Side-chain choices in an antibody Fv against the sulfurtransferase TusA

The starting design was an antibody Fv whose heavy chain (HC) and light chain (LC) sat across two helices of TusA and the loops leading into them. All structures and changes in binding described here came from prediction, not from measurement.

Target: MSVVKPVLTVDVRGEMCPMPVLKTRQAITQINIGDVIEVLATDPASKSDLESWARKTGNKIVAVEEAETQAGVYRFLIQRLR

Starting design: VH: EVQLVQSGAEVKKPGSSVKVSCKASGGTDNIYRISWVRQAPGQGLEWMGAIVPIFDLENYAQKFQGRVTITADESTSTAYMELSSLRSEDTAVYYCARMEPNQRFLQYWGQGTLVTVSS VL: NFMLTQPHSVSESPGKTVTISCTRSSGSIGSNVVQWYQQRPGSAPTTVIYENNKRLSGVPDRFSGSIDSSSNSASLTISGLKTEDEADYYCQSFDTSLSSEVFGGGTKLTVL

The two are predicted to dock like this:
């Protein structure tokens, strides 16, 4: 099983809609096309927001999972494609 | 302090569409979420969908998917909700409500727009 | 995809305490925070409680909110009831699976 290694982690745990999307957008401008960022969020509404935002901007969600070490944390791996 | 002013009451025939506007004033930030919530006479609140205008991110309640379109015009600070294929059970007061960034509650509400669907 | 069930109505005398329940039909009440809104006749709703138990600024401290995992419910408690508390009350939470806000059916509070 391959492990995708993010070049940057965006920690938005405890933040709520739409701040996780805002901070992810800001971070993705700081990485190269093809690179992956990790986003850690706890707001359930932000799961939908991040998925929609990635689709609209042409970026790829590689994985979405609940972090094994901390319940209630969503972990996104988002690859910049544009 | 933000104020939300909605367009006026409408009377529509079944099968037509209605578009309700929600104009914001008083805010200084363009980062927020506008929800549309309706209330049929004597009934409870029903969430229809929402938009985050700066990101053009919309989502809709499953019940309304395909019939509702929520849009926003940032230049006029106005959000819109359009409901198509109207039926008599769509008779309701339609509210817009605004959630500020980093909040999970609808802080500002418009005055409501009564839409009556009758033949 | 859950419902929030509230009693249709409750009533109590001025000065007394009332509790309005909000029971989640599937999944845990603790999965997403609960809000409470007050709606007086002819008016738009206003926020009373957010994030389970936080009062909005300007809301009297006789309003309180809680959640209970054993009954899978949230509660709004109003102590020292006043006639001005007579209104409809709605709980609300977010359904992650449907990406939707969910309101309870509402409770009419009568103060007699």
């Amino acid at each position: 099983m391959s492990v995708v290694k993010p070049v940057l982690t965006v920690d938005v745990r405890g933040e709520m809609c739409p701040m996780p999307v805002l901070k992810t957008r800001q971070a993705i401008t700081q990485i190269n096309i093809g690179d992956v960022i990790e986003v850690l969020a706890t707001d359930p509404a932000s799961k939908s927001d991040l998925e929609s935002w990635a689709r609209k901007t042409g970026n790829k969600i590689v994985a979405v999972e609940e972090a094994e070490t901390q319940a209630g944390v969503y972990r996104f791996l988002i690859q910049r494609l544009r | 302090e933000v104020q939300l002013v909605q367009s006026g009451a409408e009377v529509k025939k079944p099968g037509s569409s209605v578009k309700v506007s929600c104009k914001a004033s008083g805010g200084t930030d363009n980062i927020y979420r506008i929800s549309w919530v309706r209330q049929a006479p004597g009934q409870g609140l029903e969430w229809m969908g929402a938009i985050v205008p700066i990101f053009d991110l919309e989502n809709y309640a499953q019940k309304f998917q395909g019939r509702v379109t929520i849009t926003a015009d940032e230049s006029t600070s106005t959000a819109y909700m359009e409901l198509s294929s109207l039926r008599s059970e769509d008779t309701a007061v339609y509210y817009c409500a605004r959630m500020e960034p980093n909040q999970r509650f609808l802080q500002y509400w418009g005055q409501g727009t009564l839409v009556t669907v009758s033949s | 995809n859950f419902m929030l069930t509230q009693p249709h109505s409750v009533s109590e005398s001025p000065g007394k305490t009332v509790t309005i329940s909000c029971t989640r039909s599937s999944g845990s009440i603790g999965s997403n925070v609960v809000q409470w809104y007050q709606q007086r006749p002819g008016s738009a709703p206003t926020t009373v409680i957010y994030e389970n138990n936080k009062r909005l600024s300007g809301v009297p401290d006789r309003f309180s909110g809680s959640i209970d995992s054993s009954s899978n419910s949230a509660s709004l408690t109003i102590s020292g009831l006043k006639t001005e508390d007579e209104a409809d009350y709605y709980c609300q939470s977010f359904d992650t699976s449907l990406s939707s806000e969910v309101f309870g059916g509402g409770t009419k509070l009568t103060v007699l």

Numbering runs sequentially along each chain, without an antibody scheme. Binder residues carry HC or LC, and unmarked residues belong to the target.

HC I31, HC V52 and HC F55 gathered around P18, with the phenylalanine also covering V21, L22 and R25. HC L57 lay between the helices, while HC R33, HC D56 and HC R104 formed salt bridges with D49, K56 and D43, respectively. The LC mainly met P44 and A45.

The first variant, HC L57I + LC F94M, was predicted to be harmful. The leucine had touched V21, D49, S52, W53 and K56, and the phenylalanine had rested on P44 and A45. The variant could not be placed reliably on the target, so contacts could not show which mutation was responsible. The start remained the running best.

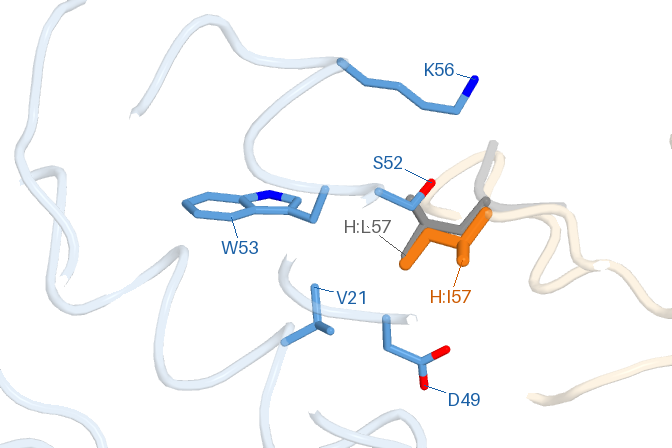
HC L57I is shown near V21, S52 and W53, with the old side chain gray, the new one orange and target residues blue. The close-ups each come from a single predicted structure, whose polar contacts are dashed; the text goes by what most predictions agree on, which may be fewer bonds.

LC N32W came next, and its predicted effect was harmful. Tryptophan touched P44 as asparagine had, but LC F94 lost that proline and HC N102 lost its backbone hydrogen bond to C17. The bulky ring may have displaced its neighbours, and it was not kept.

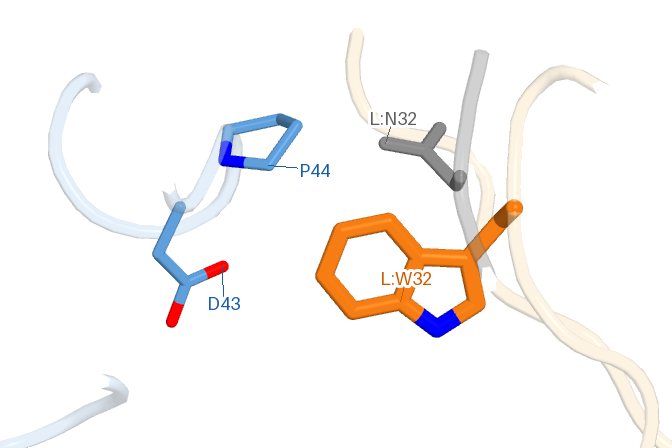
LC N32W is shown beside D43 and P44.

HC I31P + HC N102Q was predicted to be harmless, making little difference. Proline preserved the contact with P18. The longer glutamine kept both hydrogen bonds to the backbone of M16 and C17, added one to E15 and reached M19, while HC L57 lost K56. The extra contacts brought no net gain, and the pair was left behind.

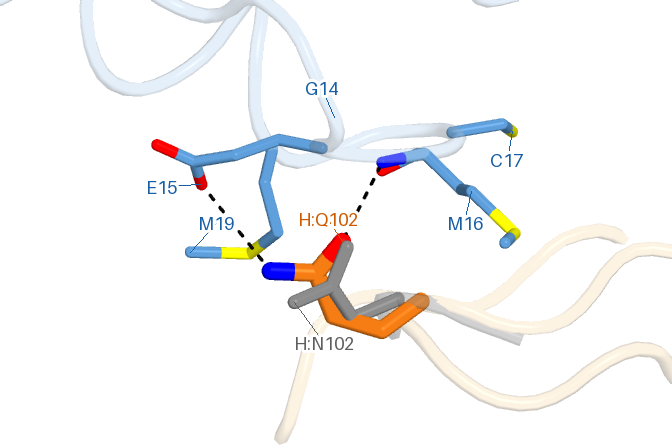
HC N102Q is shown with E15, M16, C17 and M19.

HC L57I alone was predicted to be helpful and became the running best. Isoleucine kept D49, S52 and W53 but no longer touched V21 or K56. Branching closer to the backbone may have suited this helical surface, although the contacts did not explain the gain. The result pointed to LC F94M as the liability in the first variant.

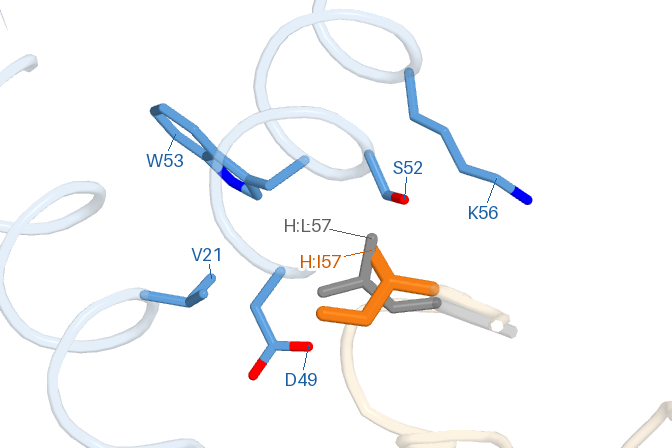
HC L57I is shown among V21, D49, S52, W53 and K56.

On that background, HC P101E was predicted to be harmful and was dropped. Proline had only grazed C17, P18 and M19, whereas glutamate lay against M19. LC E51 gained M16, and LC T96 lost P44. A charge beside methionine, or the loss of proline's rigidity in CDR-H3, could have been the cost.

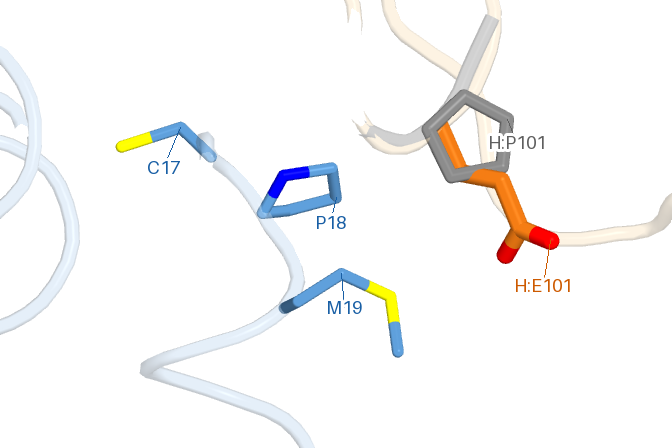
HC P101E is shown near C17, P18 and M19.

For HC F55V + LC L56P, the predicted effect was harmless, and the running best stood. Valine held V21 and L22 but gave up P18 and R25. HC I54 gained a backbone hydrogen bond to R25, perhaps compensating, while LC T96 lost P44. Neither side chain at LC position 56 made steady contact with the target.

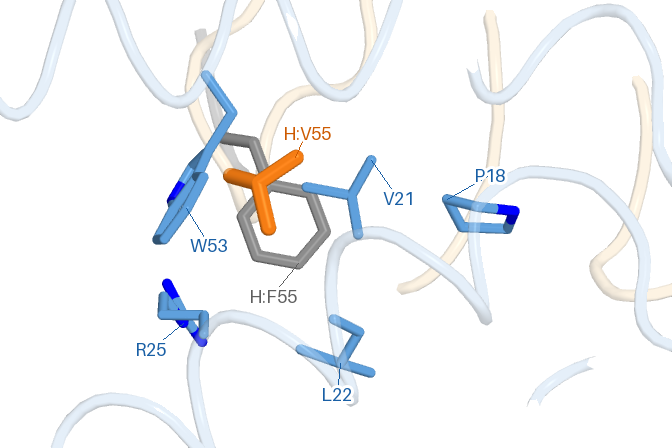
HC F55V is shown with P18, V21, L22 and R25.

HC R33A + HC I57F was predicted to be severely harmful and was discarded. Arginine had leaned on C17, and isoleucine on D49, S52 and W53, but no dependable arrangement emerged for the variant. Alanine may have left a gap, or phenylalanine may have crowded the helix; the two effects could not be separated.

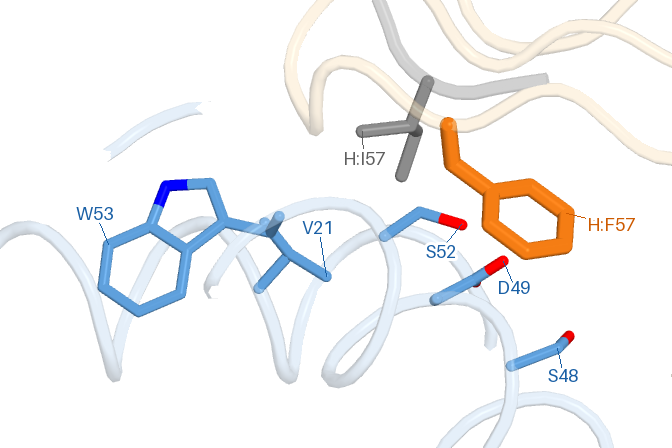
HC I57F, laid onto the earlier design's pose, is shown near D49, S52 and W53.

The pair HC V52I + LC F94Y was predicted to be helpful, and both mutations were carried forward. Isoleucine, one carbon larger than valine, retained P18 and also reached C17. Tyrosine covered P44 and A45 just as phenylalanine had. Fuller packing against the target loop was a plausible reason, but neither mutation was tested alone.

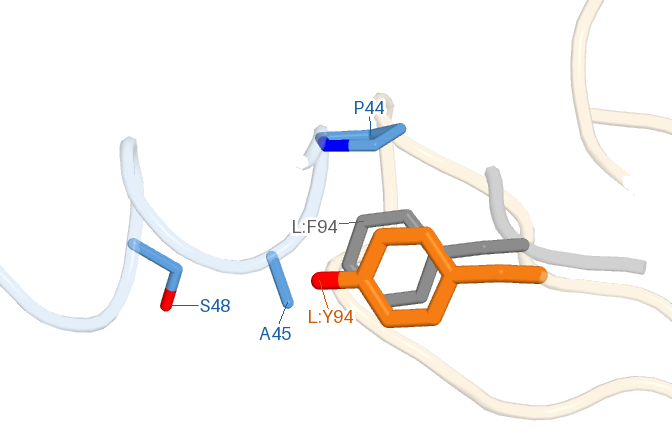
LC F94Y is shown beside P44, A45 and S48.

LC N32S was harmless in the prediction and was not adopted. The shorter serine only brushed P44, where asparagine had packed, and HC N59 gained a hydrogen bond to S48. Close contact from this CDR-L1 position seemed dispensable.

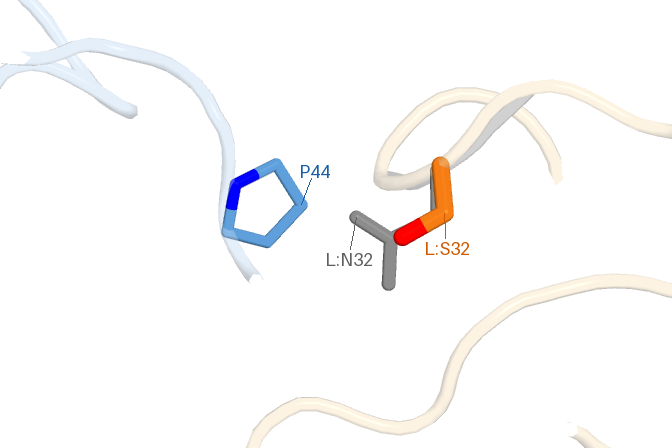
LC N32S is shown next to P44.

HC F55S was predicted to be very harmful, so phenylalanine stayed. Its ring had covered V21, L22 and R25, and with serine the complex could not be modelled with confidence. Since valine had been tolerated in an earlier pair, this patch probably needed a nonpolar partner more than an aromatic ring as such.

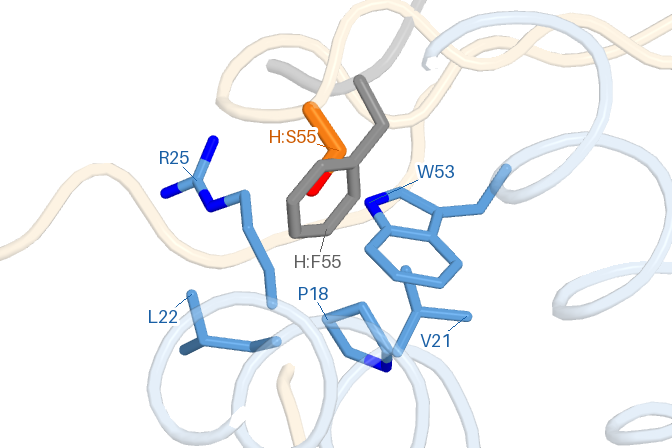
HC F55S is shown with P18, V21, L22 and R25.

With HC I31L, the predicted change was helpful, giving a new running best. Isoleucine had touched only P18, while leucine reached L22 as well. The two are isomers, so moving the branch outward probably let the same nonpolar bulk span both loop and helix.

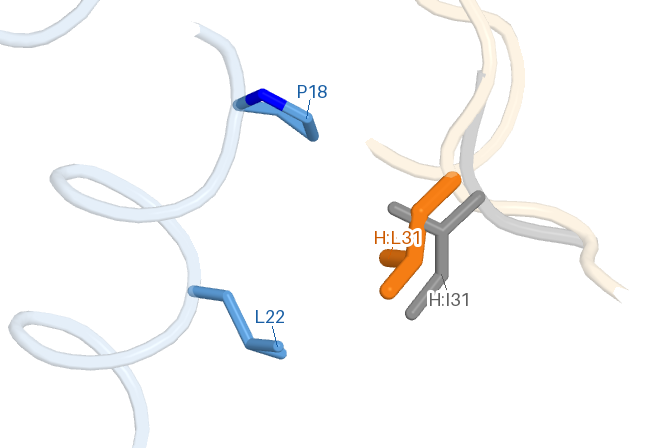
HC I31L is shown beside P18 and L22.

LC Y94N was predicted to be harmful and was set aside. Tyrosine had covered P44 and A45, but asparagine found no lasting contact. LC N32 also lost P44, although HC N59 gained a hydrogen bond to S48. A small polar amide apparently could not replace a broad ring on this nonpolar end of the helix.

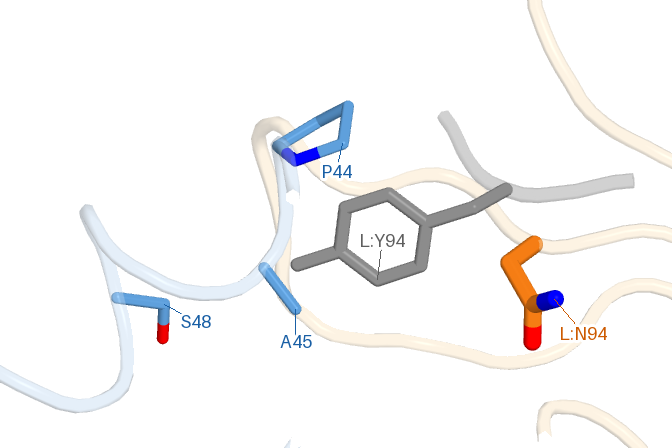
LC Y94N is shown with P44, A45 and S48.

Removing a side chain through HC R104G was predicted to be harmless, and the running best was unchanged. Arginine had rested on M16, which glycine scarcely reached, and LC T96 lost P44. The starting salt bridge to D43 was already absent from the running best, which may explain why so little was at stake.

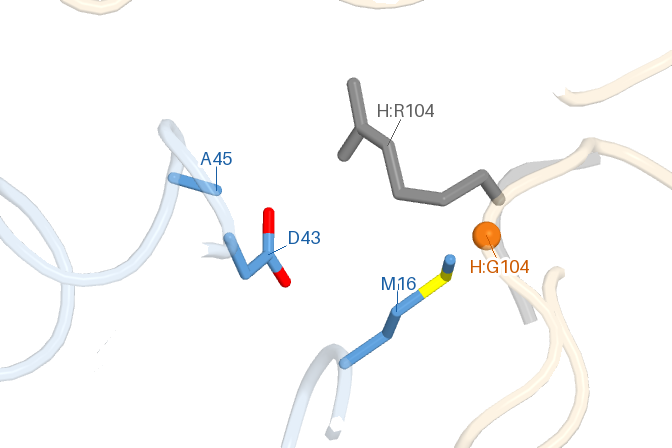
HC R104G is shown near M16, D43 and A45.

HC L31V + LC N32M had a harmful predicted effect and was not retained. Valine kept P18 but lost L22, while methionine touched P44 as asparagine had. HC I52 also lost C17, and HC F55 lost P18. Looser packing around the target loop offered an explanation, though the methionine may have contributed.

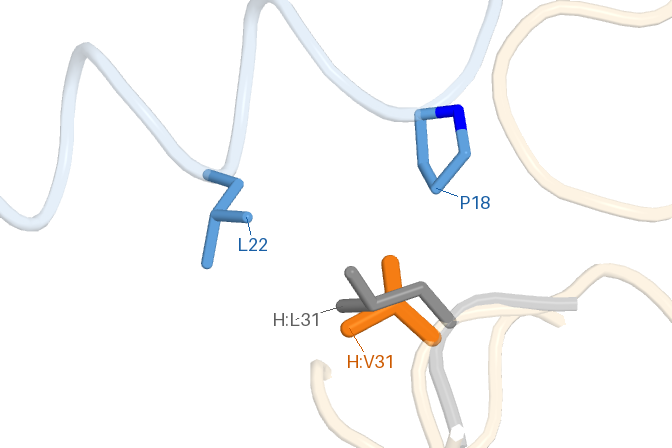
HC L31V is shown beside P18 and L22.

LC Y94W was predicted to be harmless. Tryptophan covered the same P44 and A45, suggesting that an aromatic face mattered more than its exact size. With nothing gained, tyrosine stayed.

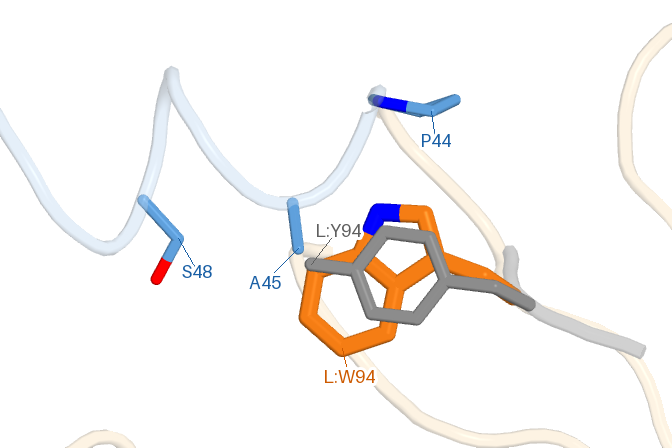
LC Y94W is shown with P44, A45 and S48.

The best design overall carried HC I31L + HC V52I + HC L57I + LC F94Y. It was predicted to bind far better than the start, with a confidently modelled interface.

Final design: VH: EVQLVQSGAEVKKPGSSVKVSCKASGGTDNLYRISWVRQAPGQGLEWMGAIIPIFDIENYAQKFQGRVTITADESTSTAYMELSSLRSEDTAVYYCARMEPNQRFLQYWGQGTLVTVSS VL: NFMLTQPHSVSESPGKTVTISCTRSSGSIGSNVVQWYQQRPGSAPTTVIYENNKRLSGVPDRFSGSIDSSSNSASLTISGLKTEDEADYYCQSYDTSLSSEVFGGGTKLTVL

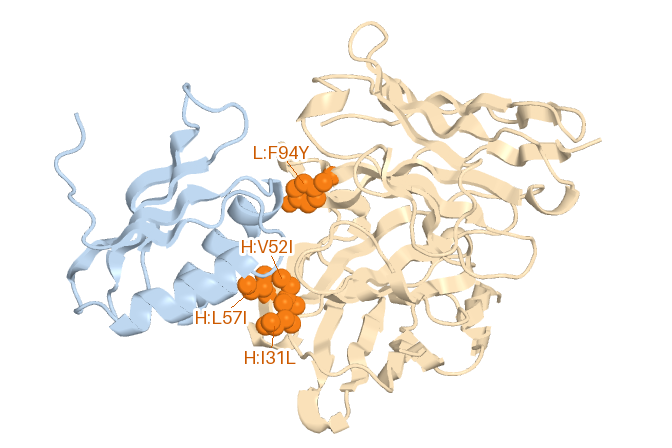
The whole final complex is shown with the target pale blue, the binder pale orange and side chains that differ from the start as orange spheres.

Taken together, the predictions favored well-fitted nonpolar side chains over C17, P18, V21, L22 and W53: leucine at HC 31, isoleucine at HC 57 and a hydrophobic residue at HC 55. Isoleucine at HC 52 fitted this pattern, though it was tested only in a pair. Over P44 and A45, they favored an aromatic ring at LC 94. Around these patches, the best design had HC R33 against C17, hydrogen bonds from HC N102 to the backbone of M16 and C17, and salt bridges from HC D56 and HC E58 to K56.

The predictions disfavored small polar residues at HC 55 and LC 94, tryptophan at LC 32, glutamate at HC 101, the pair HC R33A + HC I57F, and probably methionine at LC 94. Overall, they favored covering the two nonpolar patches with side chains of suitable shape over simply adding contacts.